# Reading a nanobody interface on a phage tail assembly protein

The surface this nanobody covers on its target, a phage tail assembly protein from Megamonas, spans strands, nearby loops and helical residues, mixing hydrophobic side chains with charged ones. All structures and binding outcomes here are computer predictions, not measurements.

Target sequence: MKVILNKGINVNDNIVTEIDLDFDKLTGKDLIAAEKETRHLGDQTPSVLLSMTYQASIVAKIVGVPVDDILALSATDFKKLIAPTASFLLG

Starting nanobody: QVQLVESGGGLVQAGGTLKLSCAASGSSDPIYEMAWYRQAPGKQRELVASITDDDDIEYADSVKGRFTISKDNAENTLYLRMNSLKPEDTAVYYCKAIYRRGNARLAYWGQGTQVTVSS

This is the structural model for those sequences.
């Protein structure tokens, strides 16, 4: 899933604006690890699949950055990454 | 920090030859694809040629038969040999590298090198 960010995300001291997310490489362990991270951040949503914190944790794992880097994005760029992630998780 | 450094641009007469280089450094992540793009004044940036880690090569129709893309995997260096240059090939040439990081592909761009073809 190709995403074009408006401001971009810092990865290894580069600003990256063109990202292709590969959801097919995720494992059940990745989803469980994201749930643990989500709970650690204080999100107690009963179904994590609906949590934007969980969805951000999944994006962070796919891209290989800390979840705080996803949470610090502009709202526009955050939404661009979260929307396809939510669609994958809920579809 | 990923760095892409283009070199080999310049001024050349029509019919001439140039060889562009792009050295990629600053990451241990594997490179999935490297490409040359170009942008002439007043035009959109366009793909010139690309090569994947599986050696799949694509050329723009306007350069087929005249340009050859190649790479040196040991040096993470991309080349473009440009033969039979035309004034229409005048542009800034950009190197693009797509790295595989985790389950994502991340694109990085060089600063560009000017190629000017005079009549």
């Amino acid at each position: 899933m190709k995403v074009i960010l408006n401001k971009g995300i810092n990865v290894n001291d580069n600003i990256v604006t063109e990202i292709d997310l590969d959801f097919d490489k995720l494992t059940g362990k990745d989803l469980i690890a994201a749930e643990k991270e989500t709970r650690h951040l204080g999100d107690q949503t009963p179904s994590v699949l609906l949590s934007m914190t969980y969805q951000a944790s999944i994006v962070a794992k796919i891209v290989g950055v800390p979840v705080d880097d996803i949470l610090a994005l502009s709202a526009t760029d955050f939404k661009k990454l979260i929307a396809p992630t939510a669609s994958f998780l809920l579809g | 920090q990923v760095q892409l450094v283009e070199s080999g641009g310049g001024l050349v007469q029509a019919g001439g030859t140039l060889k562009l280089s792009c050295a990629a450094s600053g990451s241990s992540d594997p490179i999935y694809e490297m490409a040359w793009y170009r942008q002439a004044p007043g035009k959109q940036r366009e793909l010139v040629a690309s090569i994947t880690d599986d050696d799949d090569i694509e050329y723009a129709d306007s350069v087929k038969g005249r340009f050859t893309i190649s790479k040196d995997n040991a040096e993470n260096t991309l080349y473009l040999r440009m033969n039979s240059l035309k004034p229409e090939d005048t542009a800034v040439y950009y190197c693009k590298a797509i790295y595989r990081r985790g389950n994502a592909r991340l694109a990085y761009w060089g600063q560009g090198t000017q190629v000017t073809v005079s009549s």

Residues are numbered sequentially along each chain, without an antibody numbering scheme. Each design changes one nanobody residue in the current lead, the best design so far, and is compared with that lead.

## L106->R

L106, in the CDR3 loop, packs against target V11, V16 and I19. What happens with arginine here?

Prediction: Binding is expected to weaken sharply, and no reliable pose emerges. A long, charged side chain probably suits this hydrophobic patch poorly. The starting design remains the lead.

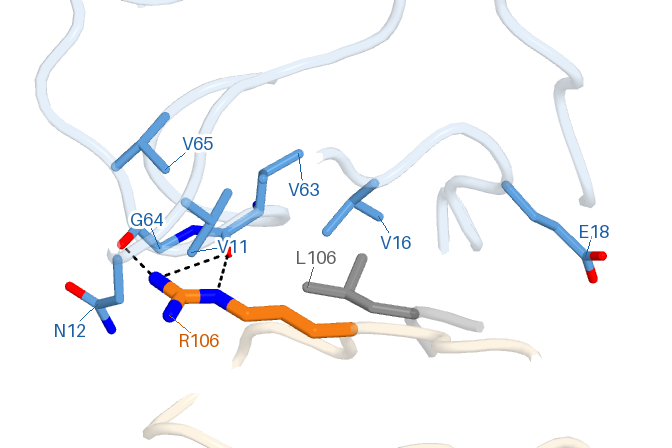
L106->R near target V11, V16 and E18, with the old side chain gray, the new one orange and target residues blue. Throughout, dashed lines are the polar contacts of just the one model drawn; the text goes by what most predictions agree on, which may be fewer bonds.

## Y108->H

CDR3's Y108 rests on target N14 and V16. How does histidine compare?

Prediction: The modelled interface deteriorates badly, leaving the pose uncertain. The smaller, more polar ring may cover V16 less well. Tyrosine stays.

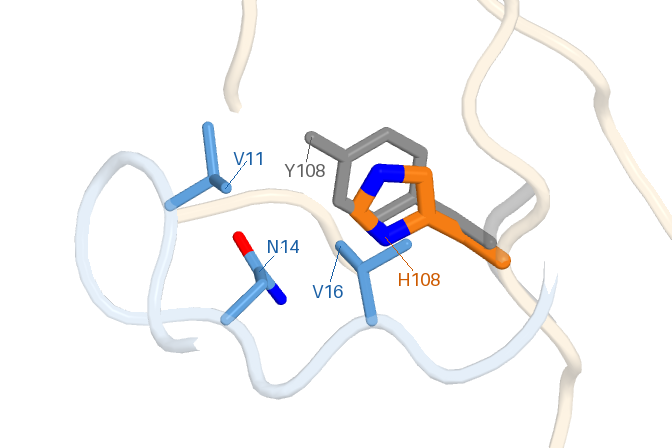
Y108->H beside target V11, N14 and V16.

## G102->L

G102, in CDR3, only grazes target I62. What does adding a leucine side chain do?

Prediction: Modelled binding is essentially unchanged. Leucine contacts target G64, and the nanobody's Q1 gains a hydrogen bond to the target D13 backbone, but these apparently add little. The change is not kept.

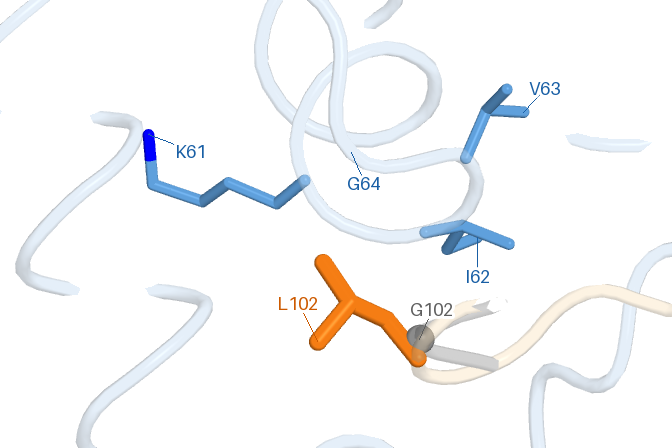
G102->L near target I62, V63 and G64.

## S27->F

S27, in CDR1, brushes target N12. What follows from placing phenylalanine there?

Prediction: This design is predicted to bind far worse and has no dependable pose. Serine's faint contact does not explain the loss, though the ring might crowd its surroundings. Serine stays.

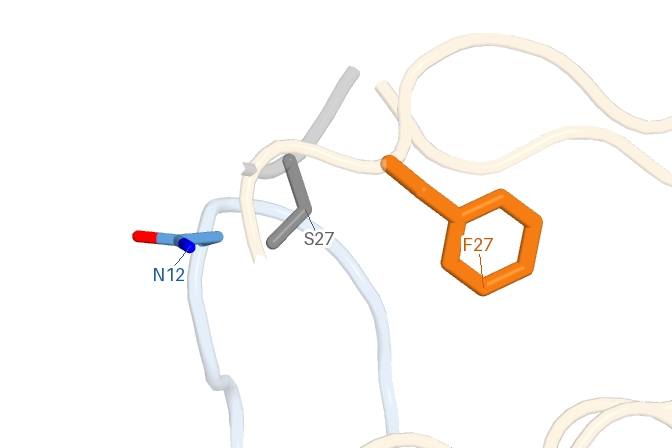
S27->F beside target N12.

## L106->F

L106 lies against target V11, V16 and I19. How does an aromatic replacement fare?

Prediction: The modelled interface deteriorates severely, with no trustworthy pose. Since both arginine and phenylalanine fare poorly, the patch seems to need leucine's size and shape as well as its hydrophobicity. The lead stands.

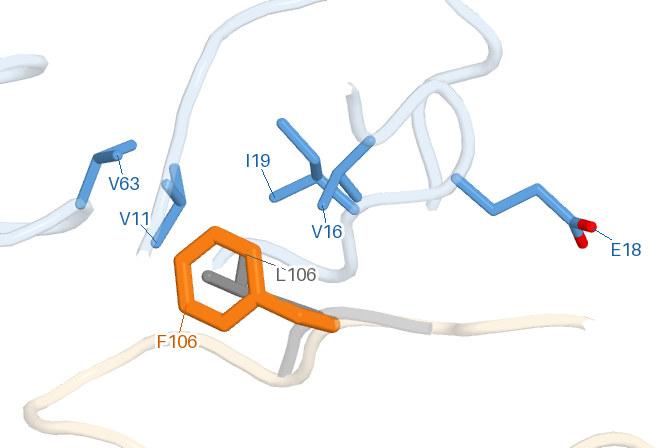
L106->F among target V11, V16 and I19.

## T52->I

T52, in CDR2, makes no lasting contact with the target. Does isoleucine make a difference?

Prediction: The change is predicted to strengthen binding and enters the current lead. I52 has no steady target contact either, so the contacts leave the gain unexplained.

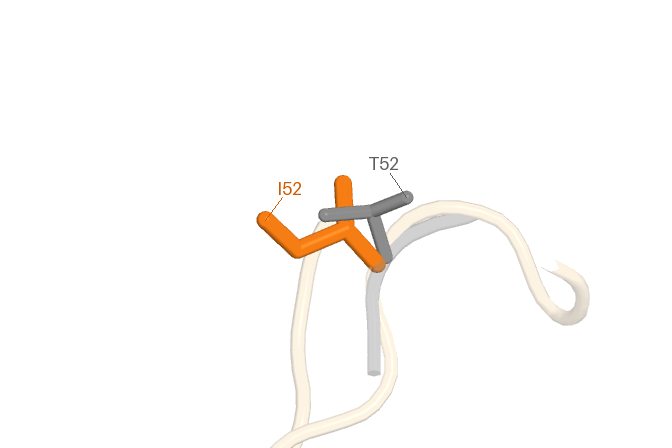
T52->I, with no target residue close enough to draw.

## R101->Y

CDR3's R101 packs against target V11 and V63 and hydrogen-bonds to the backbone of V63 and G64. What does tyrosine do in its place?

Prediction: Predicted binding weakens greatly, and the pose becomes unreliable. A rigid ring probably cannot reproduce arginine's combination of a flexible stem and a hydrogen-donating tip. Arginine stays.

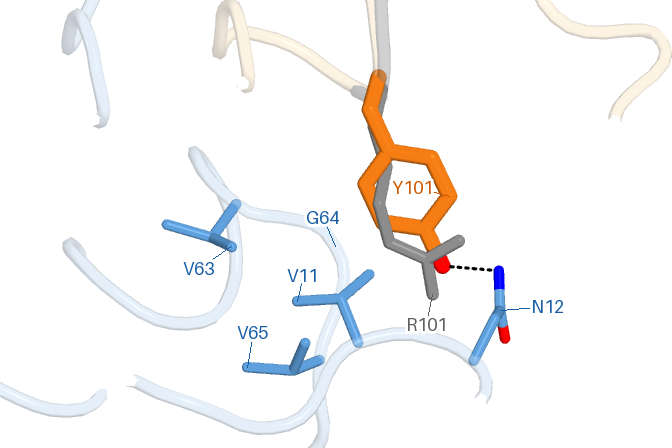
R101->Y near target V11, V63 and G64.

## L106->F with I52 present

The current lead now carries I52, and L106 is the residue that meets target V11, V16 and I19. How does phenylalanine fare in this background?

Prediction: The design is again predicted to bind much worse, without a credible pose. The apparent shape mismatch persists, and leucine is retained.

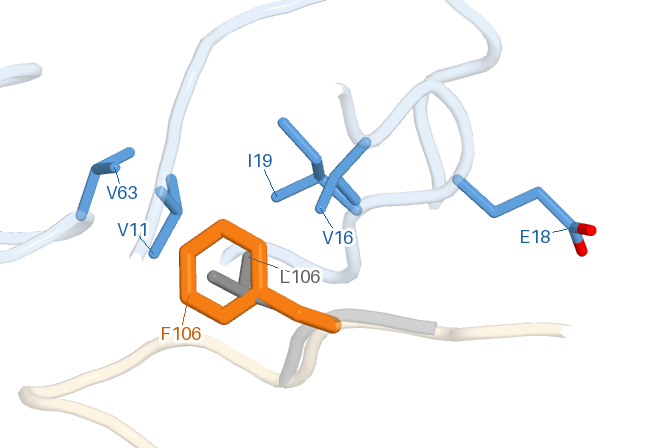
L106->F in the I52 background, near target V11, V16 and I19.

## N103->P

N103, in CDR3, forms backbone-to-backbone hydrogen bonds with target D22 and I62 and packs against K25 and I62. What is the effect of proline?

Prediction: The modelled interface deteriorates drastically, and no pose is convincing. Proline lacks a backbone NH and restricts the loop's shape, either of which could disrupt those bonds. The change is dropped.

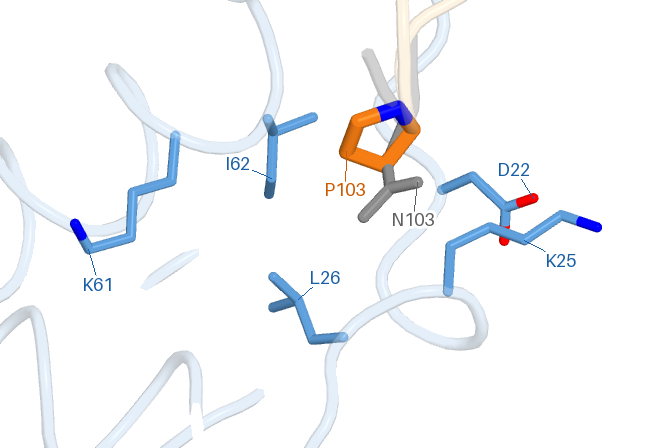
N103->P near target D22, K25 and I62.

## G102->Y

G102 still sits just within reach of target I62. What happens with tyrosine?

Prediction: The modelled interface improves, and Y102 joins I52 in the current lead. Tyrosine packs against both target V63 and G64, whereas leucine reaches only G64. Its flat ring plausibly covers this surface better.

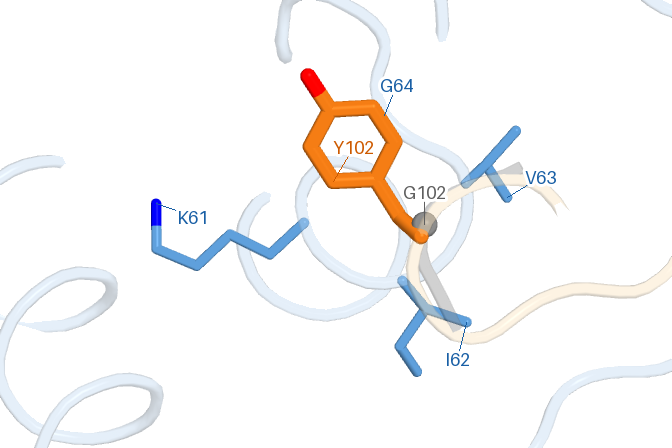
G102->Y beside target I62, V63 and G64.

## A104->L

CDR3's A104 shares a backbone hydrogen bond with target I62 and nestles against I62 and V63. How does leucine compare?

Prediction: Leucine is predicted to weaken binding greatly, with no reliable pose. Alanine probably fills the available space, so extra bulk would push the backbones apart. Alanine stays.

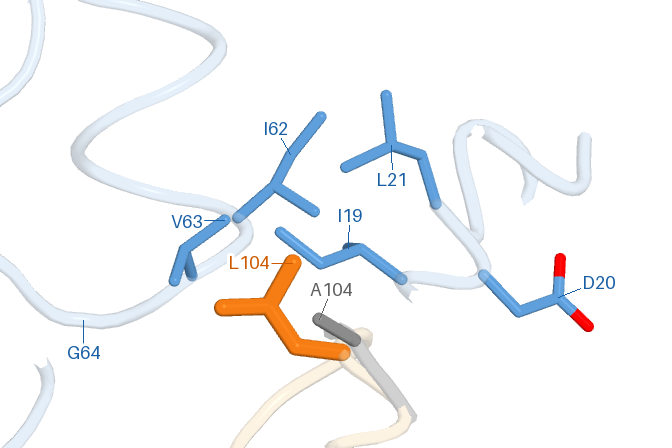
A104->L laid onto the earlier design's pose, near target L21, I62 and V63.

## Y102->T

Y102 lies on target V63 and G64. What does the smaller, polar threonine do?

Prediction: This design is predicted to bind far worse. T102 hydrogen-bonds to the backbone of target I62 and G64, but the ring's packing is gone, and the new bonds apparently cannot compensate. The lead keeps tyrosine.

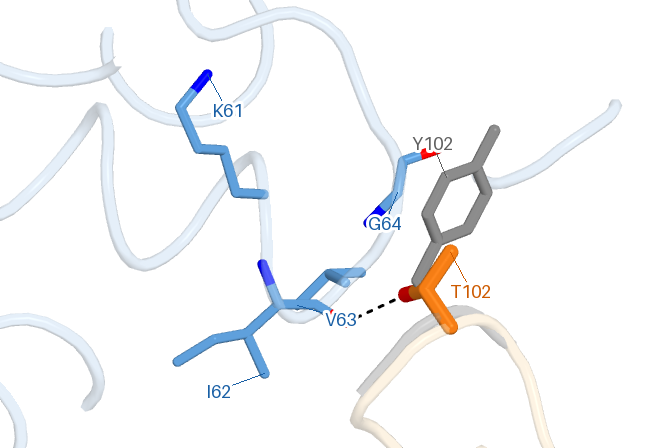
Y102->T near target I62, V63 and G64.

## A104->M

A104 touches target I62 and V63 and pairs with the I62 backbone. What happens with flexible, unbranched methionine?

Prediction: Once more the modelled interface deteriorates steeply and the pose is uncertain. Together with the leucine result, this points to size as the likely limit. A104 remains.

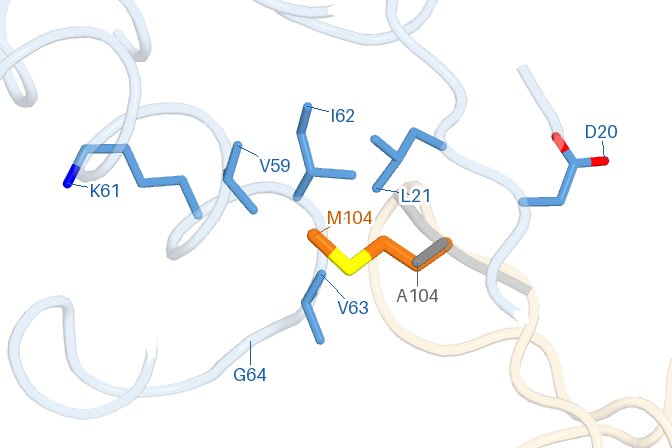
A104->M laid onto the earlier design's pose, near target L21, I62 and V63.

## N103->Y

N103 pairs with the backbone of target D22 and I62 and rests against K25 and I62. How does tyrosine fare here?

Prediction: Tyrosine is predicted to strengthen binding, and Y103 is carried forward. It preserves those contacts, extends the packing to target L26 and D30, and hydrogen-bonds to D30. Unlike proline, it leaves the backbone free to pair, and its added reach probably accounts for the gain.

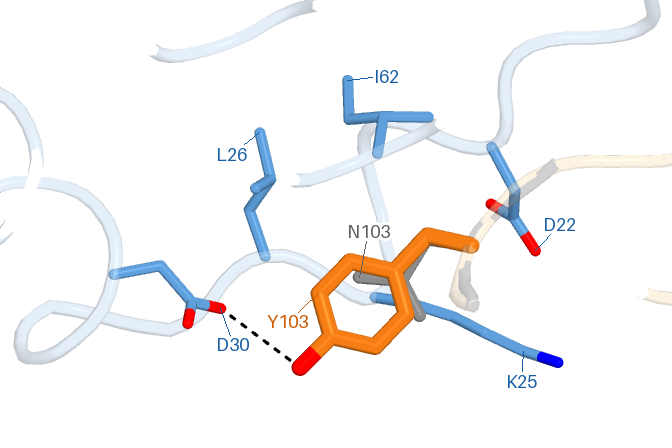
N103->Y among target D22, K25, L26, D30 and I62.

## Y108->Q

Y108 covers target N14 and V16. What does glutamine do in this position?

Prediction: The design is predicted to bind worse. Q108 contacts N14 but not V16. Elsewhere, the nanobody's V2 gains packing on N14, while its Q1 loses a hydrogen bond to the target D13 backbone. As with histidine, poorer coverage of V16 is a plausible cause. Tyrosine stays.

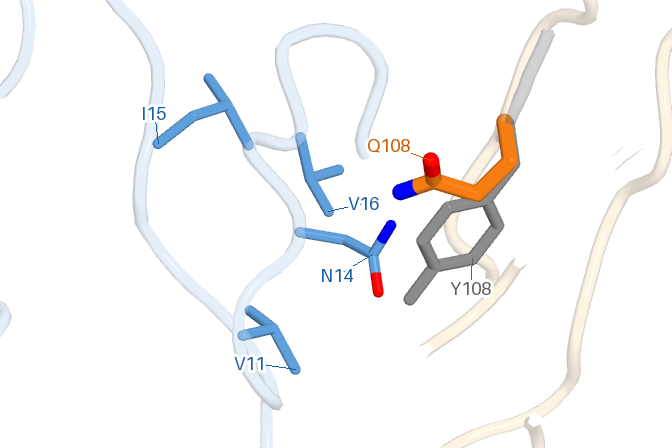
Y108->Q beside target V11, N14 and V16.

## R101->N

R101 spans target V11 and V63 and bonds to the V63 and G64 backbone. How does asparagine compare?

Prediction: The modelled interface deteriorates. N101 bonds to the backbone of target I62 and V63 but loses arginine's packing. The nanobody's Y102 trades target G64 for K25, its Y103 gains contact with K61, and both Y103 and A104 lose their backbone bonds to I62. Arginine's reach and bonding seem to hold the loop in place, so it stays.

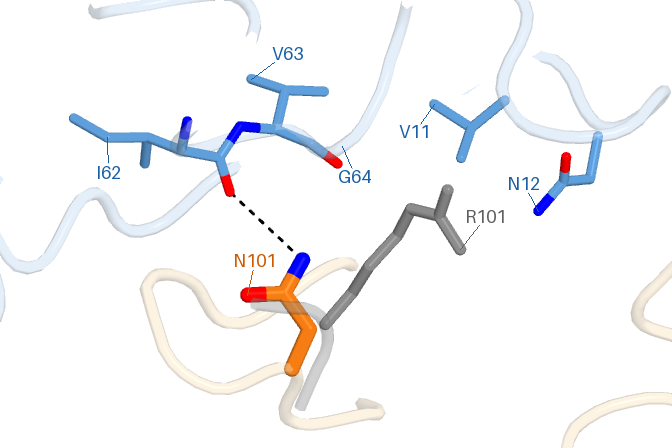
R101->N near target V11, I62, V63 and G64.

## Y102->W

Y102 packs against target V63 and G64. What is the effect of tryptophan's larger ring system?

Prediction: Tryptophan is predicted to weaken binding, so the lead is unchanged. W102 touches the same residues, and the contacts alone do not explain the difference.

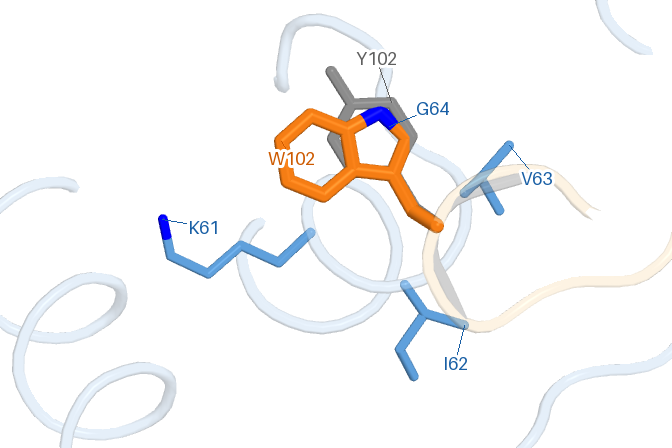
Y102->W beside target I62, V63 and G64.

## The resulting nanobody

The best design combines T52->I, G102->Y and N103->Y. It is predicted to bind far better than the starting nanobody, and its interface is modelled with confidence.

Final sequence: QVQLVESGGGLVQAGGTLKLSCAASGSSDPIYEMAWYRQAPGKQRELVASIIDDDDIEYADSVKGRFTISKDNAENTLYLRMNSLKPEDTAVYYCKAIYRRYYARLAYWGQGTQVTVSS

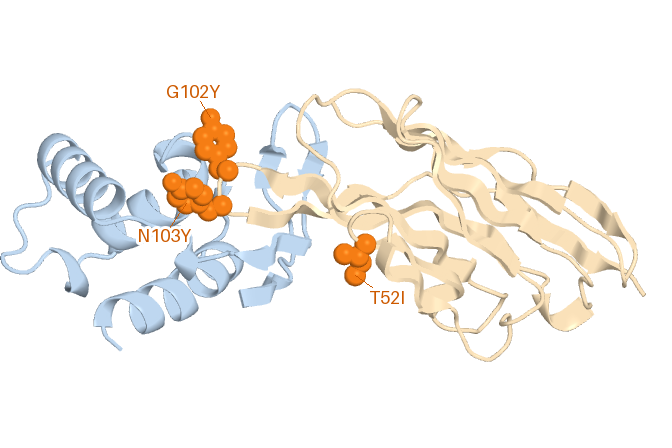
The whole final complex, with the target pale blue, the nanobody pale orange and the side chains that differ from the start as orange spheres.

## What this target wants

The predictions favor a CDR3 that lays its backbone against the target's, with nanobody positions 103, 104, 105 and 107 bonding to target D22, I62, D20 and E18. The nanobody's K96 and R105 form salt bridges with target E18 and D20 respectively, its W109 hydrogen-bonds to E18, and its Q1 and V2 meet D13 and N14. These supporting residues are untested.

On the nanobody, the favored side chains are a long, hydrogen-donating arginine at 101, a small alanine at 104, and leucine at 106 for the hydrophobic patch. Tyrosine is preferred at 102 over target V63 and G64, at 103 reaching L26 and D30, and at 108 over N14 and V16. Isoleucine at 52 helps predicted binding without steady contact.

The predictions argue against proline at 103, extra bulk at 104, arginine or phenylalanine at 106, and phenylalanine at 27. They also disfavor tyrosine or asparagine at 101, threonine or tryptophan at 102, and histidine or glutamine at 108.